User: The target is the putative HTH-type transcriptional regulator YybR, from Archaea.
Target sequence: MHSKKFTQKSHQNQVEEPIRDIICPMSDTICTISKSWTLLILWHLKVGKKRFNKIIEELGNISPKTLTKRLRELEDHGLVDRKRFNEIPPRVEYSLNQKGVELIKCFKYLDIWHSKWNYEK
Starting minibinder: SNEELIKEFIQETEKALDKLIKAGGKLDKADMIILEVLVAINMLVVPDEAEKVLEKALKKAKSKRAKKIIQKMLDKVREYKKSLANN

Here is the predicted structure of the unmutated complex.
Amino acid sequence: MHSKKFTQKSHQNQVEEPIRDIICPMSDTICTISKSWTLLILWHLKVGKKRFNKIIEELGNISPKTLTKRLRELEDHGLVDRKRFNEIPPRVEYSLNQKGVELIKCFKYLDIWHSKWNYEK
Amino acid sequence: SNEELIKEFIQETEKALDKLIKAGGKLDKADMIILEVLVAINMLVVPDEAEKVLEKALKKAKSKRAKKIIQKMLDKVREYKKSLANN
């Protein structure tokens, strides 16, 4: 395993890959939340509710099939709410629920770890 | 300040462990994920405190299910601490 993994990440993977390497060895349960794109989706939803196509636009390279699967998983895990508005044309919005917000707040503590490692190396 | 954040962080982990204990080891998926993330971050930032917090929770737990979950987390924290000592 390369010690440079965190410094070689592309822009679109800078949050997802380091968190996966830290979290996934802890538990098989948390590995499902560490899948590609999942943490980035949560990160982009922290600023507010978004429509499907806005999430695609912001993430850039995610396929609609993958985004659909990840959003369904997040909804099933009780972290994201899906709301359909009865408009013409119909509008669907995704948002973090209270527990999704709670989860995202946990990652602010990783800034402490990241800072500690960068200065001590 | 980082010291205040670390204290808040430890408190949040303790609250999540108490929730597990009160639930007899039966948290919903979201609460289980939050607990596991908090413990993982605790382990990375303050591994000695993570061990102490989990040891305390293990003594408080009454159900076999909660004890088993807490023991698994404690084993992983101890493995991590050993890996730090070898580096």
How does this design sit?

Model: All structures and outcomes here are computed, with binding judged from the modelled interface and never measured. The binder lays helix 2 across a largely hydrophobic, helical surface. Its Ile34, Val37, Leu38 and Ile41 cover the target's Leu103, Cys106, Phe107 and Leu110, while its Leu44 and Val45 reach the target's Trp113. At the start of that helix, Ala30 makes a backbone-to-backbone hydrogen bond with the target's His77, and Asp31 forms a salt bridge with the target's Lys99. Helix 1 rests against the target's Tyr109 and Ile112, and helix 4 touches the target's Met26.

User: Each step makes a substitution in the incumbent, the best binder so far, and is compared with it. What does Leu44Met do in helix 2?

Model: Predicted binding is essentially unchanged, so Leu44 stays. Leucine lies against the target's Ile22 and Trp113, whereas methionine keeps Ile22 and trades Trp113 for Ile19. A flexible hydrophobic chain seems to find comparable packing.

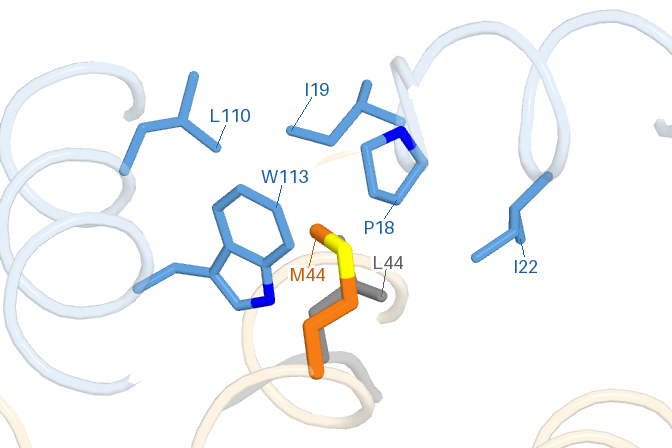
Leu44Met, with the old side chain in gray, the new in orange, and target residues including Ile19, Ile22 and Trp113 in blue. Here and below, any dashes link polar atoms that lie close in one sampled model; the text follows the consensus of the predictions, so the two can differ.

User: What about Asn2Gln in helix 1?

Model: It performs about the same in silico and is not kept. Asparagine only grazes the target's Ile112. The longer glutamine settles against it, but this peripheral contact apparently adds little.

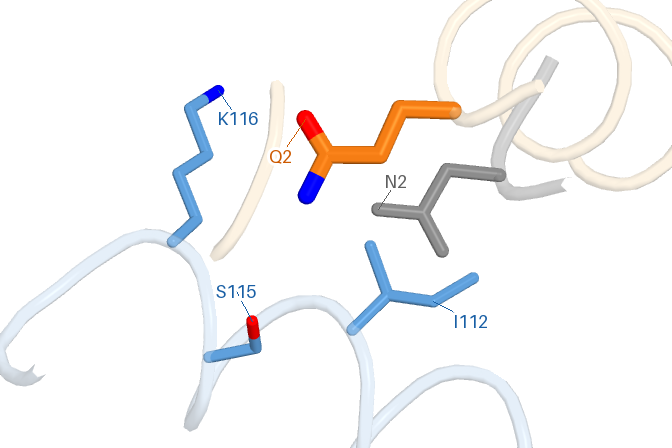
Asn2Gln with the target's Ile112, Ser115 and Lys116.

User: And Ile33Val in helix 2?

Model: Predicted affinity holds level, and the incumbent stands. The binder's isoleucine touches the target's His77 and Leu103. Valine keeps Leu103 and exchanges His77 for the target's Thr29 and Ile33, suggesting that either branched hydrophobe fits.

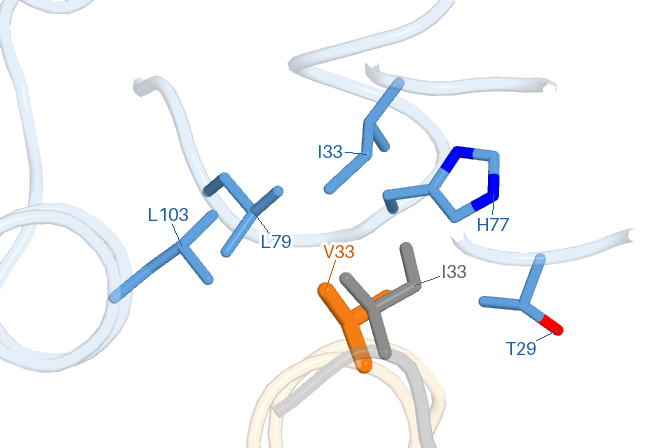
Ile33Val with the target's Thr29, Ile33, His77 and Leu103.

User: How does Leu38Trp fare, further along that helix?

Model: It underperforms in silico and is dropped. Tryptophan keeps leucine's contact with the target's Cys106 and adds Tyr109, and the binder's Val37 also reaches Cys106. However, the binder's Ile41 loses Tyr109, and its Ile6 and Val45 lose the target's Ile112. The large ring may be pushing its neighbours out of place.

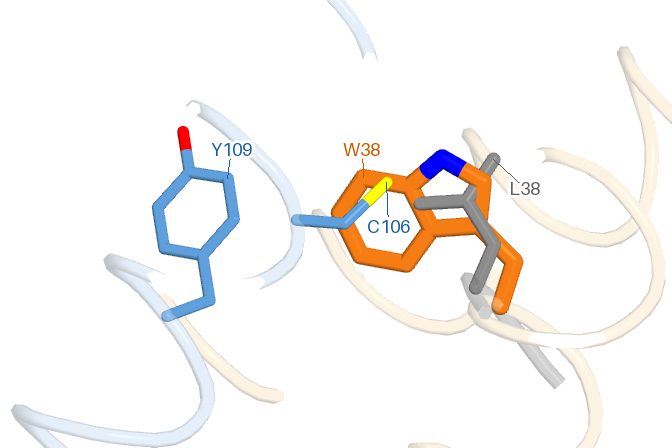
Leu38Trp with the target's Cys106 and Tyr109.

User: What happens with Glu8Lys in helix 1?

Model: Predicted binding is about the same, so Glu8 remains. Glutamate hydrogen-bonds to the target's Tyr109, which lysine merely brushes, and the binder's Val45 slips off the target's Ile112. Neither contact appears essential.

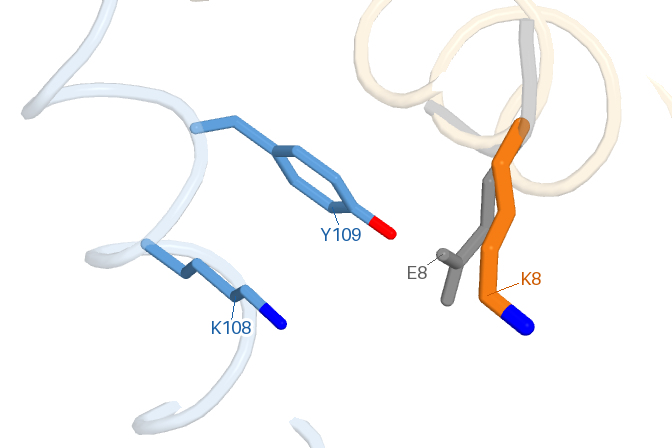
Glu8Lys with the target's Lys108 and Tyr109.

User: And Val39Ala in helix 2?

Model: Predicted affinity hardly moves, and the incumbent stands. Valine only skims the target's Met26 and alanine has no consistent target contact, so there is probably little to lose.

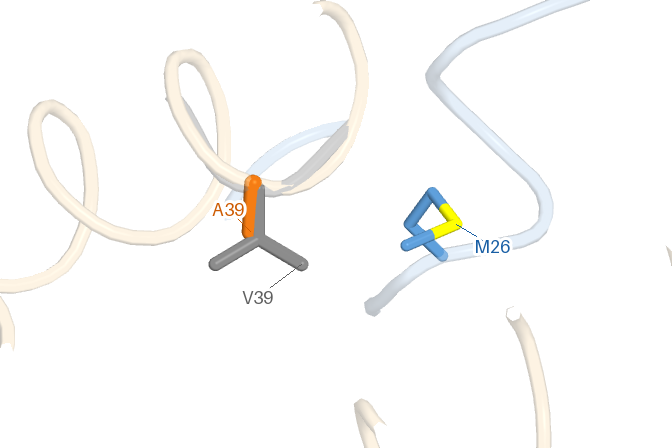
Val39Ala with the target's Met26.

User: What does Glu36Trp do on the same helix?

Model: Predicted binding is improved, and this design becomes the incumbent. Glutamate offers a hydrogen bond to the target's Ser27, while tryptophan spreads over Met26, Ser27, Thr29 and Ile30. The binder's Met32 also gains the target's Thr29, though Val45 loses the target's Ile112. Covering this partly nonpolar patch with a broad ring is likely worth more than the hydrogen bond.

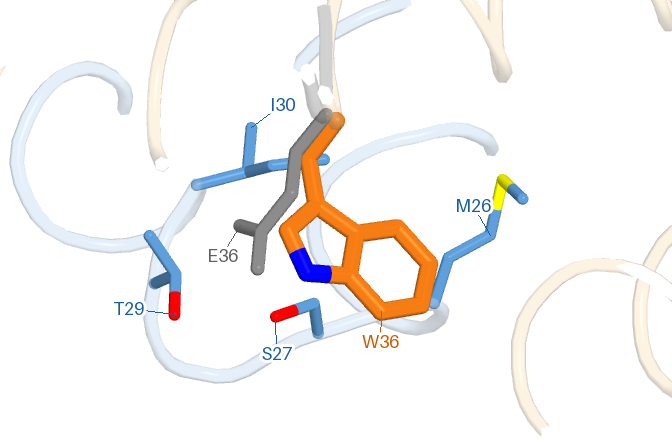
Glu36Trp with the target's Met26, Ser27, Thr29 and Ile30.

User: How about Val45His at the far end of helix 2?

Model: Predicted affinity is much lower, so Val45 stays. Both side chains touch the target's Trp113, but the binder's Leu44 loses the backbone hydrogen bond it makes to Trp113 in the incumbent. The binder's Lys76 gains one to the backbone of the target's Pro25. Histidine's larger, polar ring may unsettle this end of the helix.

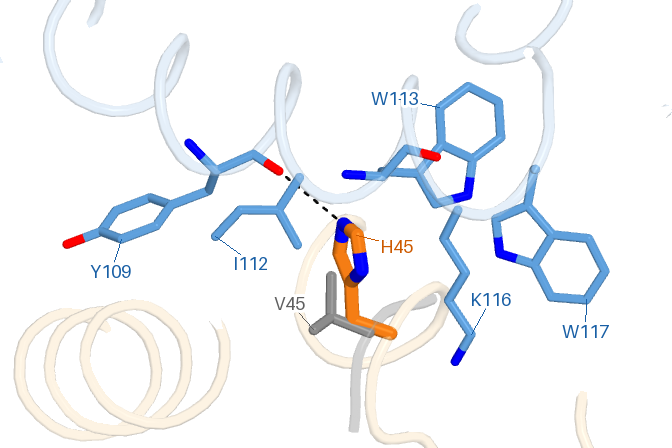
Val45His with the target's Ile112, Trp113 and Lys116.

User: What comes of Trp36Val?

Model: It underperforms the incumbent in silico, and Trp36 is retained. Valine keeps the target's Met26 but meets Ile22 and Ile23 in place of Ser27, Thr29 and Ile30. The binder's Lys76 gains the target's Ile22, while its Met32 and Ala40 lose their packing on this region. Hydrophobicity alone seems insufficient, and the ring's breadth probably matters.

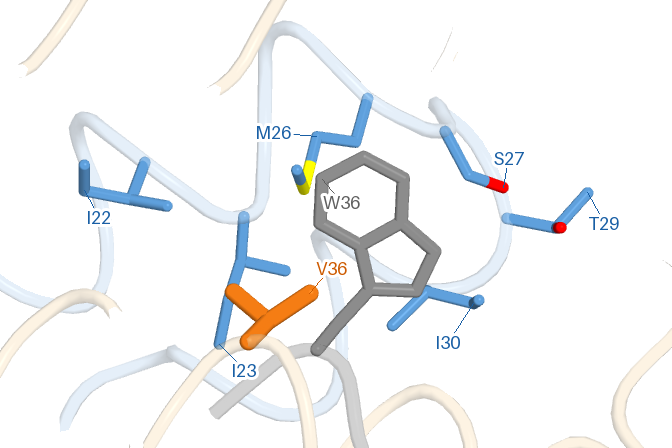
Trp36Val with the target's Ile22, Ile23, Met26, Ser27, Thr29 and Ile30.

User: What about Asn2Gly in helix 1?

Model: Predicted binding is reduced, and the substitution is dropped. Both residues make only glancing contact with the target's Ile112, so the contacts do not explain it. Glycine's flexibility may loosen the start of the helix, which asparagine and glutamine would support better.

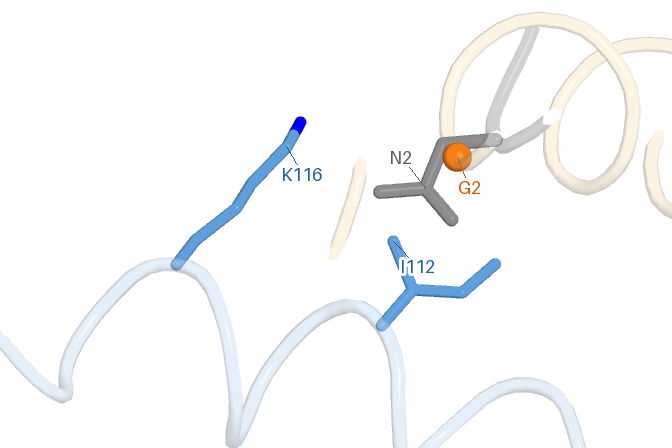
Asn2Gly with the target's Ile112 and Lys116.

User: And Asn2Gln, now with Trp36 present?

Model: Predicted binding is again about unchanged, so Asn2 stays. As before, glutamine turns a light touch on the target's Ile112 into fuller packing, to no clear benefit.

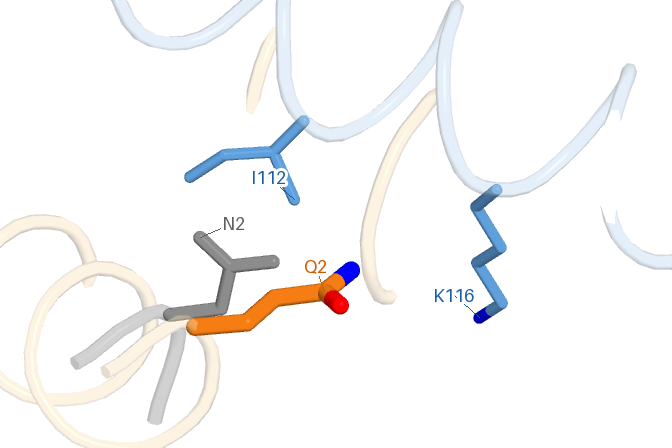
Asn2Gln with the target's Ile112 and Lys116.

User: How does Met43Glu fare in helix 2?

Model: It underperforms by a wide margin in silico and is discarded. Methionine rests on the target's Met26, whereas glutamate finds no lasting partner. The binder's Ala40 loses the target's Ile23 and Met26, and Leu44 loses the target's Ile22. The binder's Ile69 and Lys72 meet Ile22 and Ile23 instead. A charge that favors water probably disrupts this hydrophobic cluster.

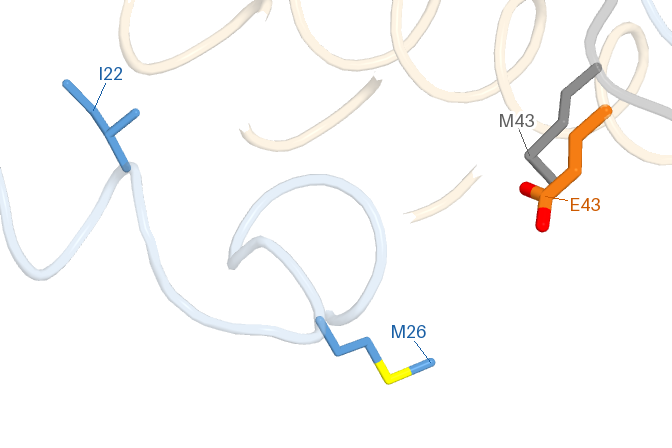
Met43Glu with the target's Ile22 and Met26.

User: What does Val45Tyr do?

Model: Predicted binding is sharply reduced, and the incumbent stands. Tyrosine still touches the target's Trp113, and the binder's Val37 gains the target's Ile30. But Ile41 loses the target's Tyr109, and Leu44 loses its backbone hydrogen bond to Trp113. Together with histidine, this suggests that a bulky ring with a polar group fits poorly here.

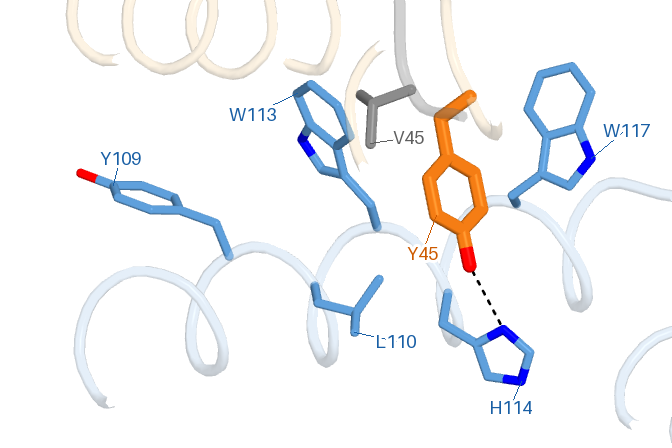
Val45Tyr with the target's Tyr109, Leu110, Trp113 and Trp117.

User: And Ala30His, near the start of helix 2?

Model: Predicted affinity is far lower, so Ala30 is retained. Alanine nestles against the target's Leu79 and Lys99 while its backbone hydrogen-bonds to that of the target's His77. The variant has no reliably predicted placement, so its contacts cannot be read. Such a close backbone approach plausibly leaves no room for a ring.

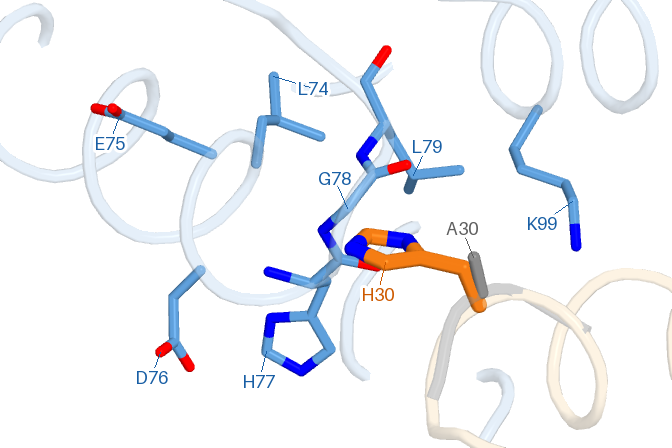
Ala30His, laid onto the earlier design's pose, with the target's His77, Gly78, Leu79 and Lys99.

User: What happens with Ile41Arg in the same helix?

Model: The variant heavily underperforms in silico and is dropped. Isoleucine sits among the target's Cys106, Tyr109 and Leu110, whereas arginine only grazes Cys106 and Leu110. The binder's Val37 gains the target's Ile30, but Leu5, Glu8 and Ile34 lose the target's Ile112, Tyr109 and Lys99, respectively. A long, charged chain in this nonpolar site likely disturbs the seating of both helices.

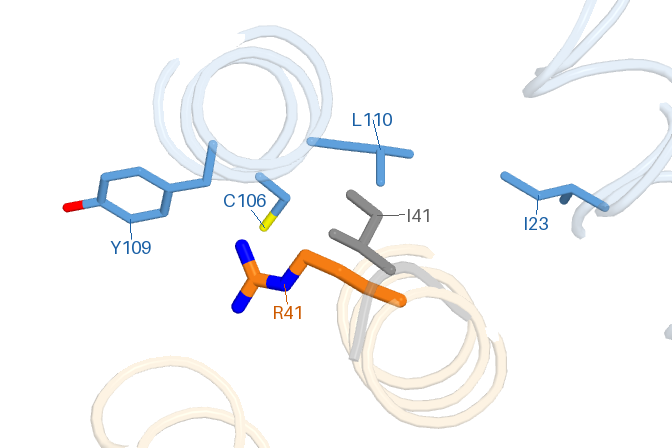
Ile41Arg with the target's Cys106, Tyr109 and Leu110.

User: How about Leu44Ile?

Model: Predicted affinity is lower, so Leu44 stays. In the incumbent, leucine touches the target's Ile22, Ile23 and Trp113, with a backbone hydrogen bond to Trp113. Isoleucine gives up Ile23 and that bond. Since methionine is tolerated in the starting design, the trouble may be isoleucine's branching next to the backbone, which restricts its fit.

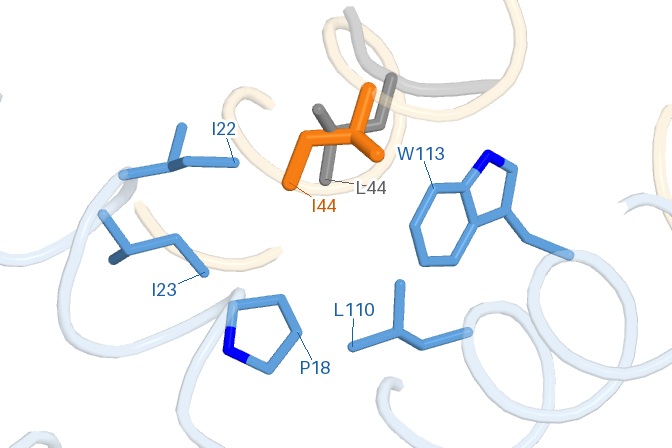
Leu44Ile with the target's Ile22, Ile23 and Trp113.

User: What does Phe9Leu do in helix 1?

Model: It outperforms the incumbent in silico and takes its place. Both side chains lie against the target's Tyr109, so the differences appear elsewhere. The binder's Ile41 gains the target's Phe107, and Val45 regains the target's Ile112. The smaller leucine may let helix 2 settle more snugly. Leu44 loses its backbone hydrogen bond to the target's Trp113 here too, so that loss alone is unlikely to explain the earlier setbacks.

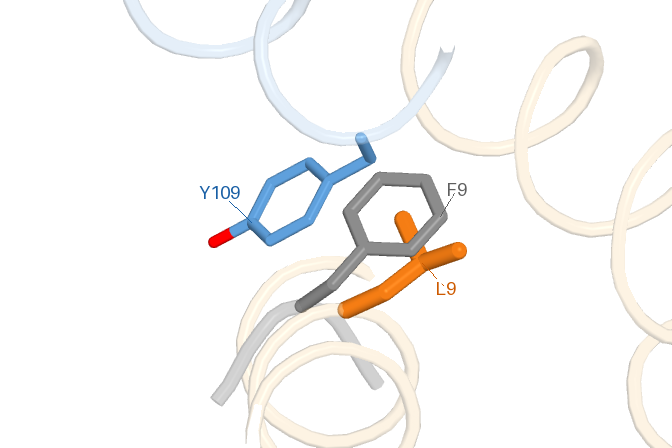
Phe9Leu with the target's Tyr109.

User: Which design is best overall?

Model: The one carrying Phe9Leu+Glu36Trp. Its predicted binding is greatly improved over the start, and its interface is modelled with confidence.
Final sequence: SNEELIKELIQETEKALDKLIKAGGKLDKADMIILWVLVAINMLVVPDEAEKVLEKALKKAKSKRAKKIIQKMLDKVREYKKSLANN

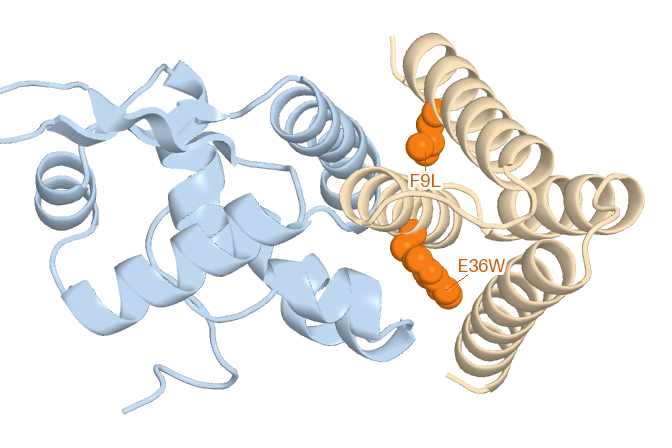
The final complex, with the target in pale blue, the binder in pale orange, and the side chains of Leu9 and Trp36 as orange spheres.

User: What does this target want from a binder?

Model: The predictions favor a hydrophobic face on helix 2, with side chains sized to each site. That means a broad ring at binder position 36 over the target's Met26 to Ile30, isoleucine at 41 among the target's Cys106, Phe107, Tyr109 and Leu110, and methionine at 43 against the target's Met26. They also favor a small residue at 30 beside the target's His77, leucine at 38, leucine or methionine at 44, and compact valine at 45. On helix 1, leucine at 9 suits the target's Tyr109 better than phenylalanine.

The binder's Asp31, Ile34 and Val37 also line the modelled interface, though their importance is untested. Positions 8, 33 and 39 tolerate the substitutions tried, as does position 2 with glutamine. The predictions disfavor charges at 41 and 43, rings at 30, 38 and 45, valine at 36, isoleucine at 44 and glycine at 2.